Design review of an antibody Fv against ribosome-binding factor A

This site on ribosome-binding factor A, from the Patescibacteria group, mixes greasy leucine and isoleucine side chains with many arginines and lysines, spread over helices and a loop. A binder has to cover the nonpolar surface while leaving the charged and polar groups with partners or access to water.

Target sequence: MFSRIDRLNELLKREIGEILLKEEDFDRDILVTITEVDVSGDLSEAKVFVSVMPANRRQEIMRSLNSDIYEIQKMLDRKLNIKKVPKIIFYEEKRVEEAGRIEELISKIHKDDS

Starting Fv: VH: QVQLVQSGAEVKKPGSSVKVSCKASGGTLSNSSVSWVRQAPGQGLEWMGWILVTVGLTNYAQKFQGRVIITADESSNTAYMELNSLKSEDTAVYYCAKAPNPEDSDDDDDMGQAFAIWGQGTMVTVSS VL: DIVLTQTPLSLPVSLGDQASISCRSSQSLVDDDGDTVLHWYLQKPGQSPKLLIYKVSNRASGVPDRFSGSGSGTDFTLKISRVEAEDLGVYFCSQDDKDSPYTFGAGTKLELK

Predicted complex (target, then binder):
């Protein structure tokens, strides 16, 4: 059973993704993806996790998103006809790299256990 | 222009429940919230709660918490308000209301969440 | 909850009079975008409320120039420069603060003397 907060997370993920795709002017060789949205329990904030490929362009893209965050927020506020739209905060998504690192370490441990 | 049409008047006995519908036409309820507001005879307006239609997230005024259930059916473009354990003081006209849809306000400044759109009201009479 | 206090509760007028209705909020209605989220509604007899003024001073579509709103922070005023018969009814102020339940003033009944 999915919570209503989970459904709001998915709605925000979709709507913010559309804003970024339509309004941001990223180089054609850069892939910017929203991987997760995490709305706070009081609905005041939404953490927006962003994956950037290639990784060496990540800091550039994160600075651009933060530079535009007021305009992105305004577009989101207009897209959603609700009283309180959570304030978005962009975060780097590093969990894919970290998950791969952890899986690699686990594989080494299992090999050593034999 | 979005219009909200509510179900007809109801007469109820104390202890029973009522469910009022609010159907939108001329625009969608998707990505928007719908509020319910009531008005007892000769009295002011009292906000009961809202629902974010797309996700089903609700927020209820504390006075009605535990007695009110607000739902929505996005596919039929309809919101509902159910009030349980009715008492005589629940006799009122019940309104659904919402802010304008973004597509309807090309020329309008941001109205915030002011209720620009109201249903016609549903009289609910609770009598012993 | 934010309490909105309207005065007067009843305002007898003659047609052509100027009318003035006060609304005071228990706390500031300025939001973090700098907007002030105070609105005015008119409910004519037998009708649903109708949005008249939004965000203190902006007239909703179709609202005549004789209606004006003013105020800041916690103190707000609705004025009608020359009352006409269609202006009779109950006026409510309301707020949509993002962190609070919607609330309404108790209403001001504008009626003929």
């Amino acid at each position: 059973m999915f919570s209503r907060i989970d459904r709001l997370n998915e709605l925000l993920k979709r709507e913010i993704g559309e804003i970024l795709l339509k309004e941001e002017d990223f180089d054609r060789d850069i892939l910017v993806t929203i991987t997760e949205v995490d709305v706070s329990g009081d609905l005041s904030e939404a953490k927006v996790f962003v994956s950037v490929m290639p990784a060496n362009r990540r800091q550039e893209i994160m600075r651009s998103l933060n530079s535009d965050i007021y305009e992105i927020q305004k577009m989101l506020d207009r897209k959603l006809n609700i009283k309180k739209v959570p304030k978005i905060i962009f975060y780097e998504e590093k969990r894919v790299e970290e998950a791969g690192r952890i899986e690699e370490l686990i594989s080494k441990i299992h090999k050593d256990d034999s | 222009q979005v219009q909200l049409v509510q179900s007809g008047a109801e007469v109820k006995k104390p202890g029973s429940s009522v469910k009022v519908s609010c159907k939108a036409s001329g625009g969608t309820l998707s990505n928007s919230s719908v509020s319910w507001v009531r008005q007892a005879p000769g009295q002011g307006l009292e906000w009961m709660g809202w629902i974010l239609v797309t996700v089903g997230l609700t927020n209820y005024a504390q006075k009605f918490q535990g007695r009110v259930i607000i739902t929505a059916d996005e596919s039929s473009n309809t919101a509902y308000m159910e009030l349980n354990s009715l008492k005589s003081e629940d006799t009122a006209v019940y309104y659904c209301a919402k802010a304008p849809n973004p597509e309807d306000s090309d020329d309008d400044d941001d109205m915030g969440q002011a209720f620009a759109i109201w249903g016609q009201g549903t009289m609910v009479t609770v009598s012993s | 909850d934010i309490v909105l206090t309207q005065t007067p509760l009843s305002l007898p007028v003659s047609l052509g009079d100027q009318a003035s209705i006060s609304c005071r909020s228990s706390q500031s209605l300025v939001d973090d975008d700098g907007d002030t989220v105070l609105h005015w509604y008119l409910q004519k007899p037998g009708q649903s409320p109708k949005l008249l003024i939004y965000k203190v001073s902006n007239r909703a579509s179709g609202v005549p120039d004789r209606f004006s709103g003013s105020g800041s922070g916690t103190d707000f005023t609705l004025k009608i420069s020359r009352v006409e018969a269609e202006d009779l009814g109950v006026y409510f102020c309301s707020q949509d603060d993002k962190d609070s339940p919607y609330t309404f003033g108790a209403g001001t009944k504008l009626e003929l003397k």

All structures and outcomes here are computed predictions of the interface, not measurements. Binder residues carry H: (heavy) or L: (light) and are numbered sequentially along each chain, while target residues have no prefix. The starting Fv is the first lead.

1. H:S33Y+L:Y102H alters a CDR-H1 serine that shares a backbone hydrogen bond with N81, and a CDR-L3 tyrosine that rests against K83. Against the current lead, the pair likely loses heavily on binding. No reliable bound arrangement emerges, and the effects of the two swaps cannot be separated.

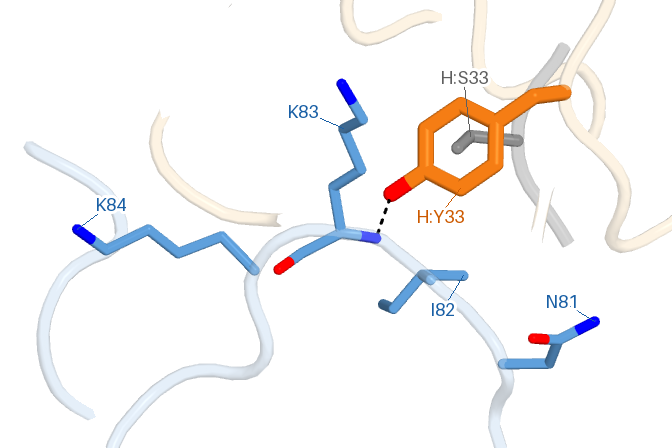
H:S33Y is shown near target N81, I82, K83 and K84, with the old side chain gray, the new one orange and target residues blue. The close-ups each come from a single predicted structure, whose polar contacts are dashed; the discussion ignores those that don't recur across predictions.

2. H:T54A trims a CDR-H2 threonine whose backbone hydrogen-bonds to R7. Introduce it and the prediction is no real shift in binding, so the lead stays. The alanine makes no lasting contact, while H:V55 picks up R4. The threonine side chain appears dispensable here.

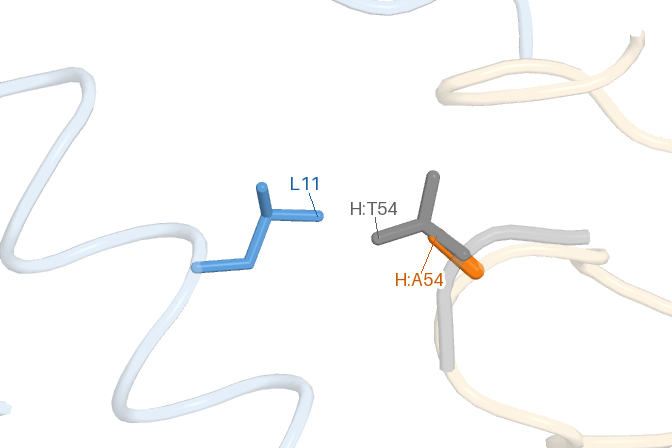
H:T54A is shown with target L11.

3. H:L52F replaces a CDR-H2 leucine that touches I82. Due to this swap, the modelled interaction is reinforced, and the variant becomes the current lead. Phenylalanine reaches L11 as well as I82, and H:V55 gains contact with R4. The ring probably fits the nonpolar space between helix and loop better than leucine does.

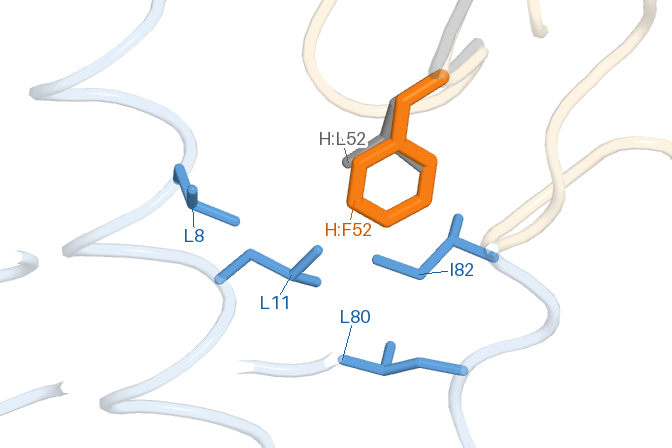
H:L52F is shown among target L8, L11, L80 and I82.

4. H:S33R puts a long cation in place of the serine that pairs with the N81 backbone. When binding is examined, the predicted result is a large loss relative to the current lead. The Fv cannot be placed with confidence. Arginine may crowd the close backbone approach, and its charge is a poor match for nearby K83.

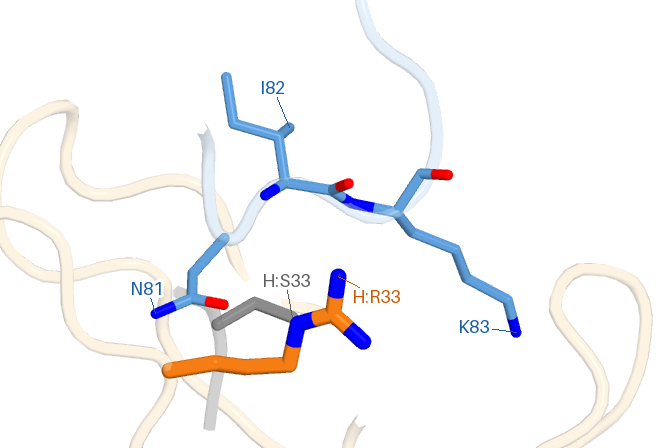
H:S33R is shown beside target N81, I82 and K83.

5. H:V55W+L:S100Q enlarges two residues. The CDR-H2 valine lies against R4, R7, L8 and L11 with a backbone hydrogen bond to R7, and the CDR-L3 serine's backbone bonds to K83. Computed against the current lead, the outcome is strongly negative for binding. No dependable complex is found. Tryptophan may be too bulky against the helix, though the glutamine could also be responsible.

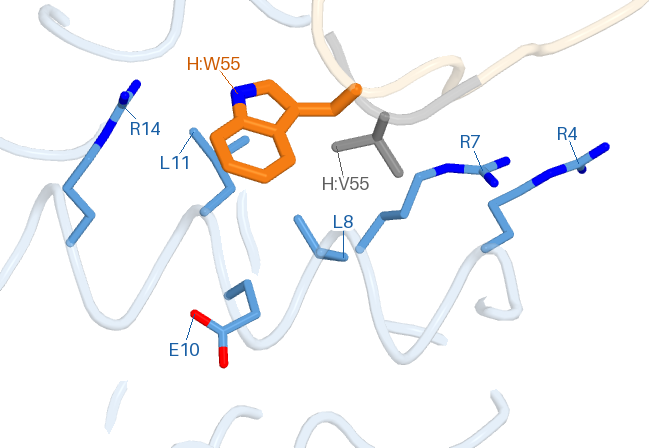
H:V55W is shown with target R4, R7, L8, E10, L11 and R14.

6. H:N31Y+L:D99E changes a CDR-H1 asparagine that hydrogen-bonds to E15, touches L80 and pairs with the N81 backbone, along with a CDR-L3 aspartate salt-bridged to K84. Against the current lead, this variant likely wins on binding, and both swaps are carried forward. Tyrosine keeps the E15 and N81 bonds, adds one to R14, and lies against L11 and E15 instead of L80. Glutamate preserves the K84 bridge. Elsewhere, H:L57 gains contact with L43 and H:A99 loses its bond to N81. A ring tipped with a hydroxyl plausibly suits this partly greasy, partly charged helix face, but neither swap is isolated.

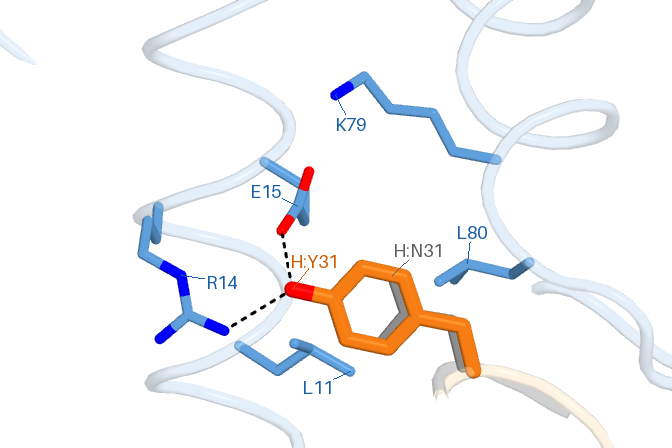
H:N31Y is shown with target L11, R14, E15, K79 and L80.

7. H:S32G+H:S33Y changes adjacent CDR-H1 serines, the first touching N81 and the second bonded to its backbone. Introduce both and what you get is a steep decline in predicted binding. The bound position is uncertain. Any room or flexibility that glycine supplies seems insufficient to accommodate the tyrosine.

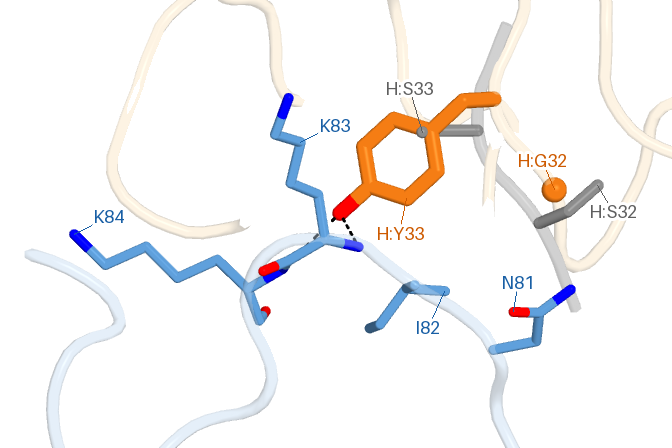
H:S32G+H:S33Y is shown near target N81, I82, K83 and K84.

8. H:S33Y alone replaces the serine paired with the N81 backbone. Due to this single swap, the modelled interaction is severely undermined. No trustworthy complex results. Since neutral tyrosine and charged arginine each fail here, size is the likeliest cause: the two backbones probably meet too closely to admit a large side chain.

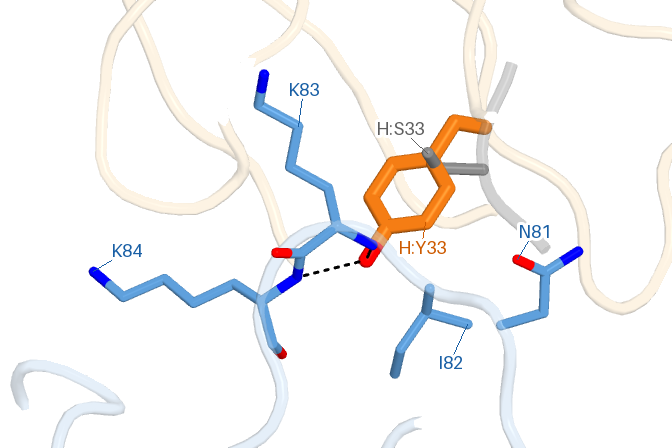
H:S33Y is shown beside the target loop from N81 to K84.

9. L:D97L replaces a CDR-L3 aspartate whose backbone hydrogen-bonds to K83. On binding, the predicted result is a loss relative to the current lead. Leucine retains the backbone bond, but H:P102 loses contact with N81. The local contacts do not explain the decline, although removing negative charge facing a lysine-rich loop may weaken longer-range attraction.

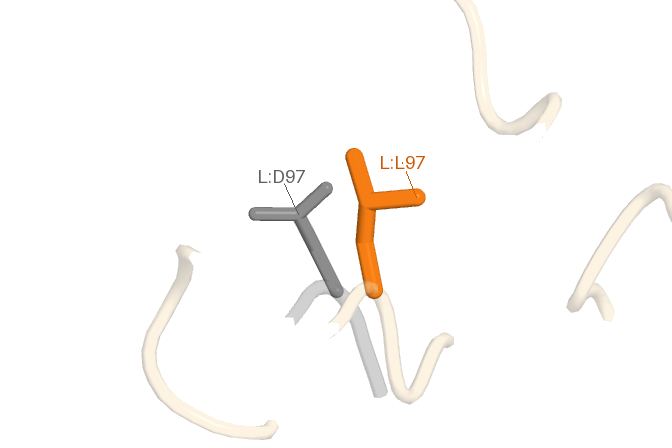
L:D97L is shown with no target residue close enough to be drawn.

10. H:S33Y+H:V53P changes the serine bonded to N81 and a CDR-H2 valine that has no persistent target contact. Computed against the current lead, the outcome is sharply negative for binding. The Fv finds no well-defined placement. The tyrosine is enough to account for this, so little can be inferred about the proline.

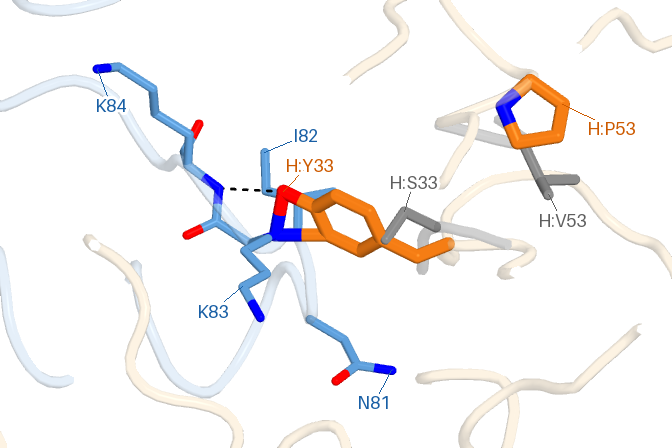
H:S33Y+H:V53P is shown with target N81, I82, K83 and K84.

11. H:S33Y+L:E99D replaces the same N81-bonded serine and returns the K84 salt-bridge partner to aspartate. Against the current lead, the pair likely loses on binding by a wide margin. The complex is too uncertain for contacts to be read. Aspartate bridges to K84 in the starting Fv, which points to the tyrosine as the main cause.

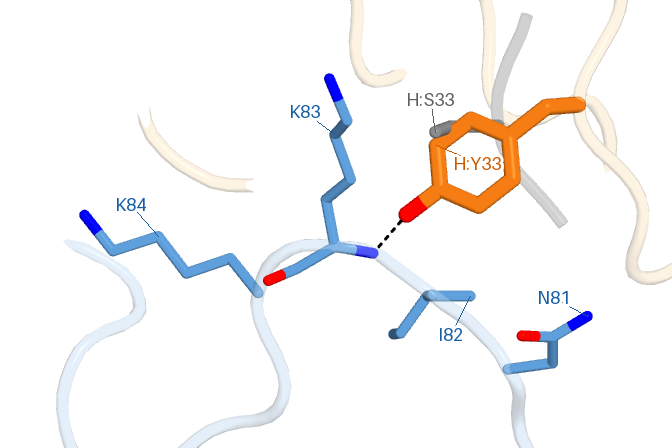
H:S33Y is shown alongside target N81 through K84.

12. H:F52W+H:D107W changes the phenylalanine now nestled against L8, L11 and I82, and a CDR-H3 aspartate salt-bridged to R78. Introduce these swaps and expected binding falls a long way. H:W52 keeps those nonpolar contacts and adds L80, while H:W107 leans on R78 without the charge pairing. H:V55 loses its packing against R7 and L11, and H:L57 trades L43 for R4. The larger ring may displace CDR-H2, the lost salt bridge may be costly, or both.

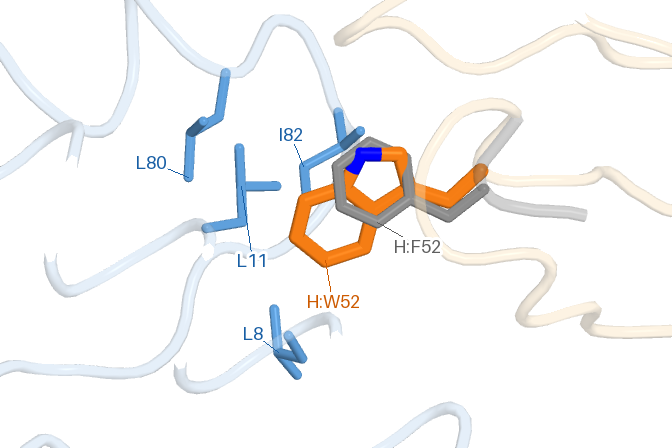
H:F52W is shown among target L8, L11, L80 and I82.

13. H:V55A shortens the valine that sits against R7 and L11 and bonds to R7 through its backbone. Due to this swap, the predicted interaction is undermined. Alanine touches only L8, which H:F52 no longer reaches. New contacts from H:Y31 to L80, H:W50 to I82 and H:T58 to R4 do not make up the difference. Valine's branched side chain probably covers helix surface that a methyl group cannot.

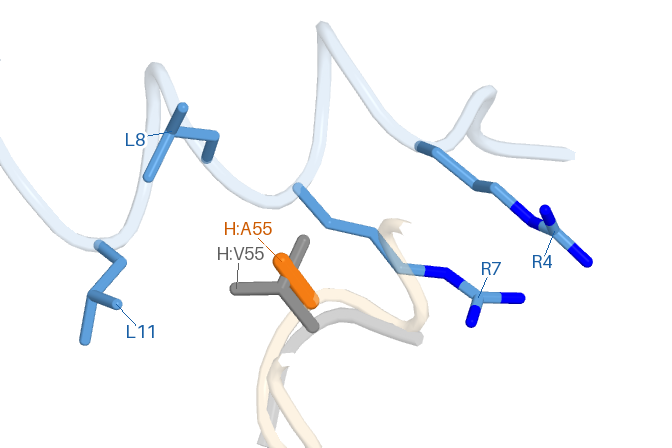
H:V55A is shown with target R4, R7, L8 and L11.

14. H:T54A+H:P100T changes the CDR-H2 threonine, now touching L11, and a CDR-H3 proline whose backbone bonds to N81. When binding is examined, the computed result is a gain, and this variant becomes the current lead. Alanine only grazes R7 and L11, and H:T100 keeps the backbone bond. H:A99 and H:N101 gain hydrogen bonds to N81, H:Y31 reaches L80, and H:F52 loses L8. Removing proline may let CDR-H3 settle around N81. The tie for H:T54A in variant 2 fits that reading, but it comes from a different lead, so the credit remains uncertain.

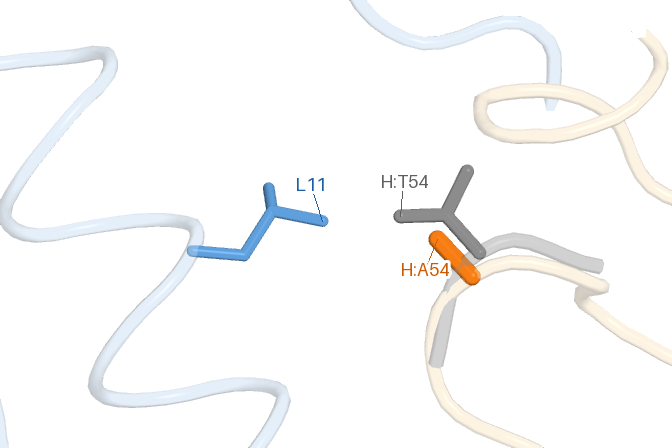
H:T54A is shown beside target L11.

15. H:S33Y+H:V55A replaces the serine paired with N81 and the valine now lying against R4, R7 and L8. Computed against the current lead, the outcome is strongly negative for binding. No convincing bound arrangement appears. Each swap is unfavorable alone in an earlier variant, so crowding at the loop probably combines with poorer coverage of the helix.

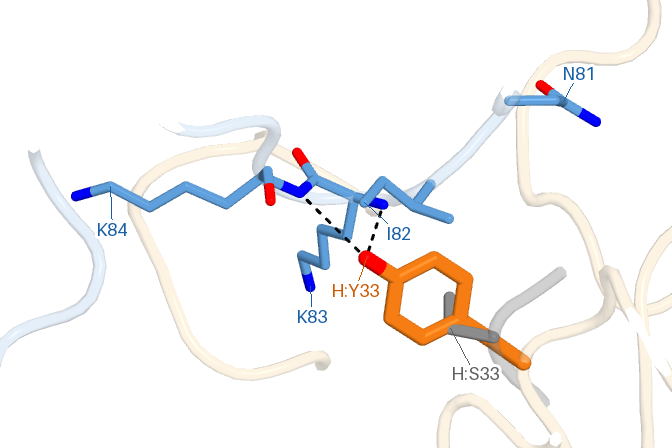
H:S33Y is shown near target N81, I82, K83 and K84.

The best design overall is variant 14, which carries H:N31Y+H:L52F+H:T54A+H:P100T+L:D99E. It is predicted to bind far better than the starting Fv, and its interface is modelled with confidence.

Final Fv: VH: QVQLVQSGAEVKKPGSSVKVSCKASGGTLSYSSVSWVRQAPGQGLEWMGWIFVAVGLTNYAQKFQGRVIITADESSNTAYMELNSLKSEDTAVYYCAKATNPEDSDDDDDMGQAFAIWGQGTMVTVSS VL: DIVLTQTPLSLPVSLGDQASISCRSSQSLVDDDGDTVLHWYLQKPGQSPKLLIYKVSNRASGVPDRFSGSGSGTDFTLKISRVEAEDLGVYFCSQDDKESPYTFGAGTKLELK

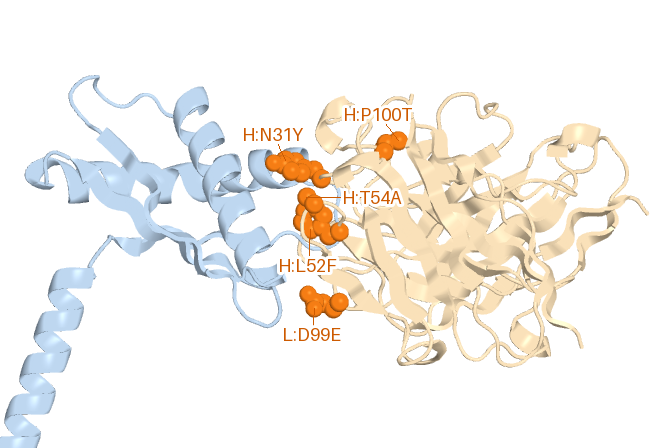
The whole final complex is shown with the target pale blue, the binder pale orange and side chains that differ from the start as orange spheres.

The predictions favor a binder that surrounds target N81 with hydrogen bonds, many from backbone atoms, using H:Y31 through H:S33, H:A99 through H:N101, and H:Q113. This appears to require a small residue at H:S33, and may benefit from threonine in place of proline at H:T100. On the nonpolar surface, they favor phenylalanine at H:F52 against I82 and valine at H:V55 against R4, R7 and L8, while alanine suffices at H:A54. Tyrosine at H:Y31 suits L11, R14 and E15, though its benefit is seen only alongside L:D99E.

Around the basic rim, the predictions favor keeping acids: H:D107 for K74 and R78, L:E99 for K84, and L:D97, whose backbone meets K83. They argue most firmly against bulk at H:S33, and also against shrinking H:V55 or putting leucine at L:D97. Tryptophan at H:F52, H:V55 or H:D107 is suspect as well, although each is tested only in a pair.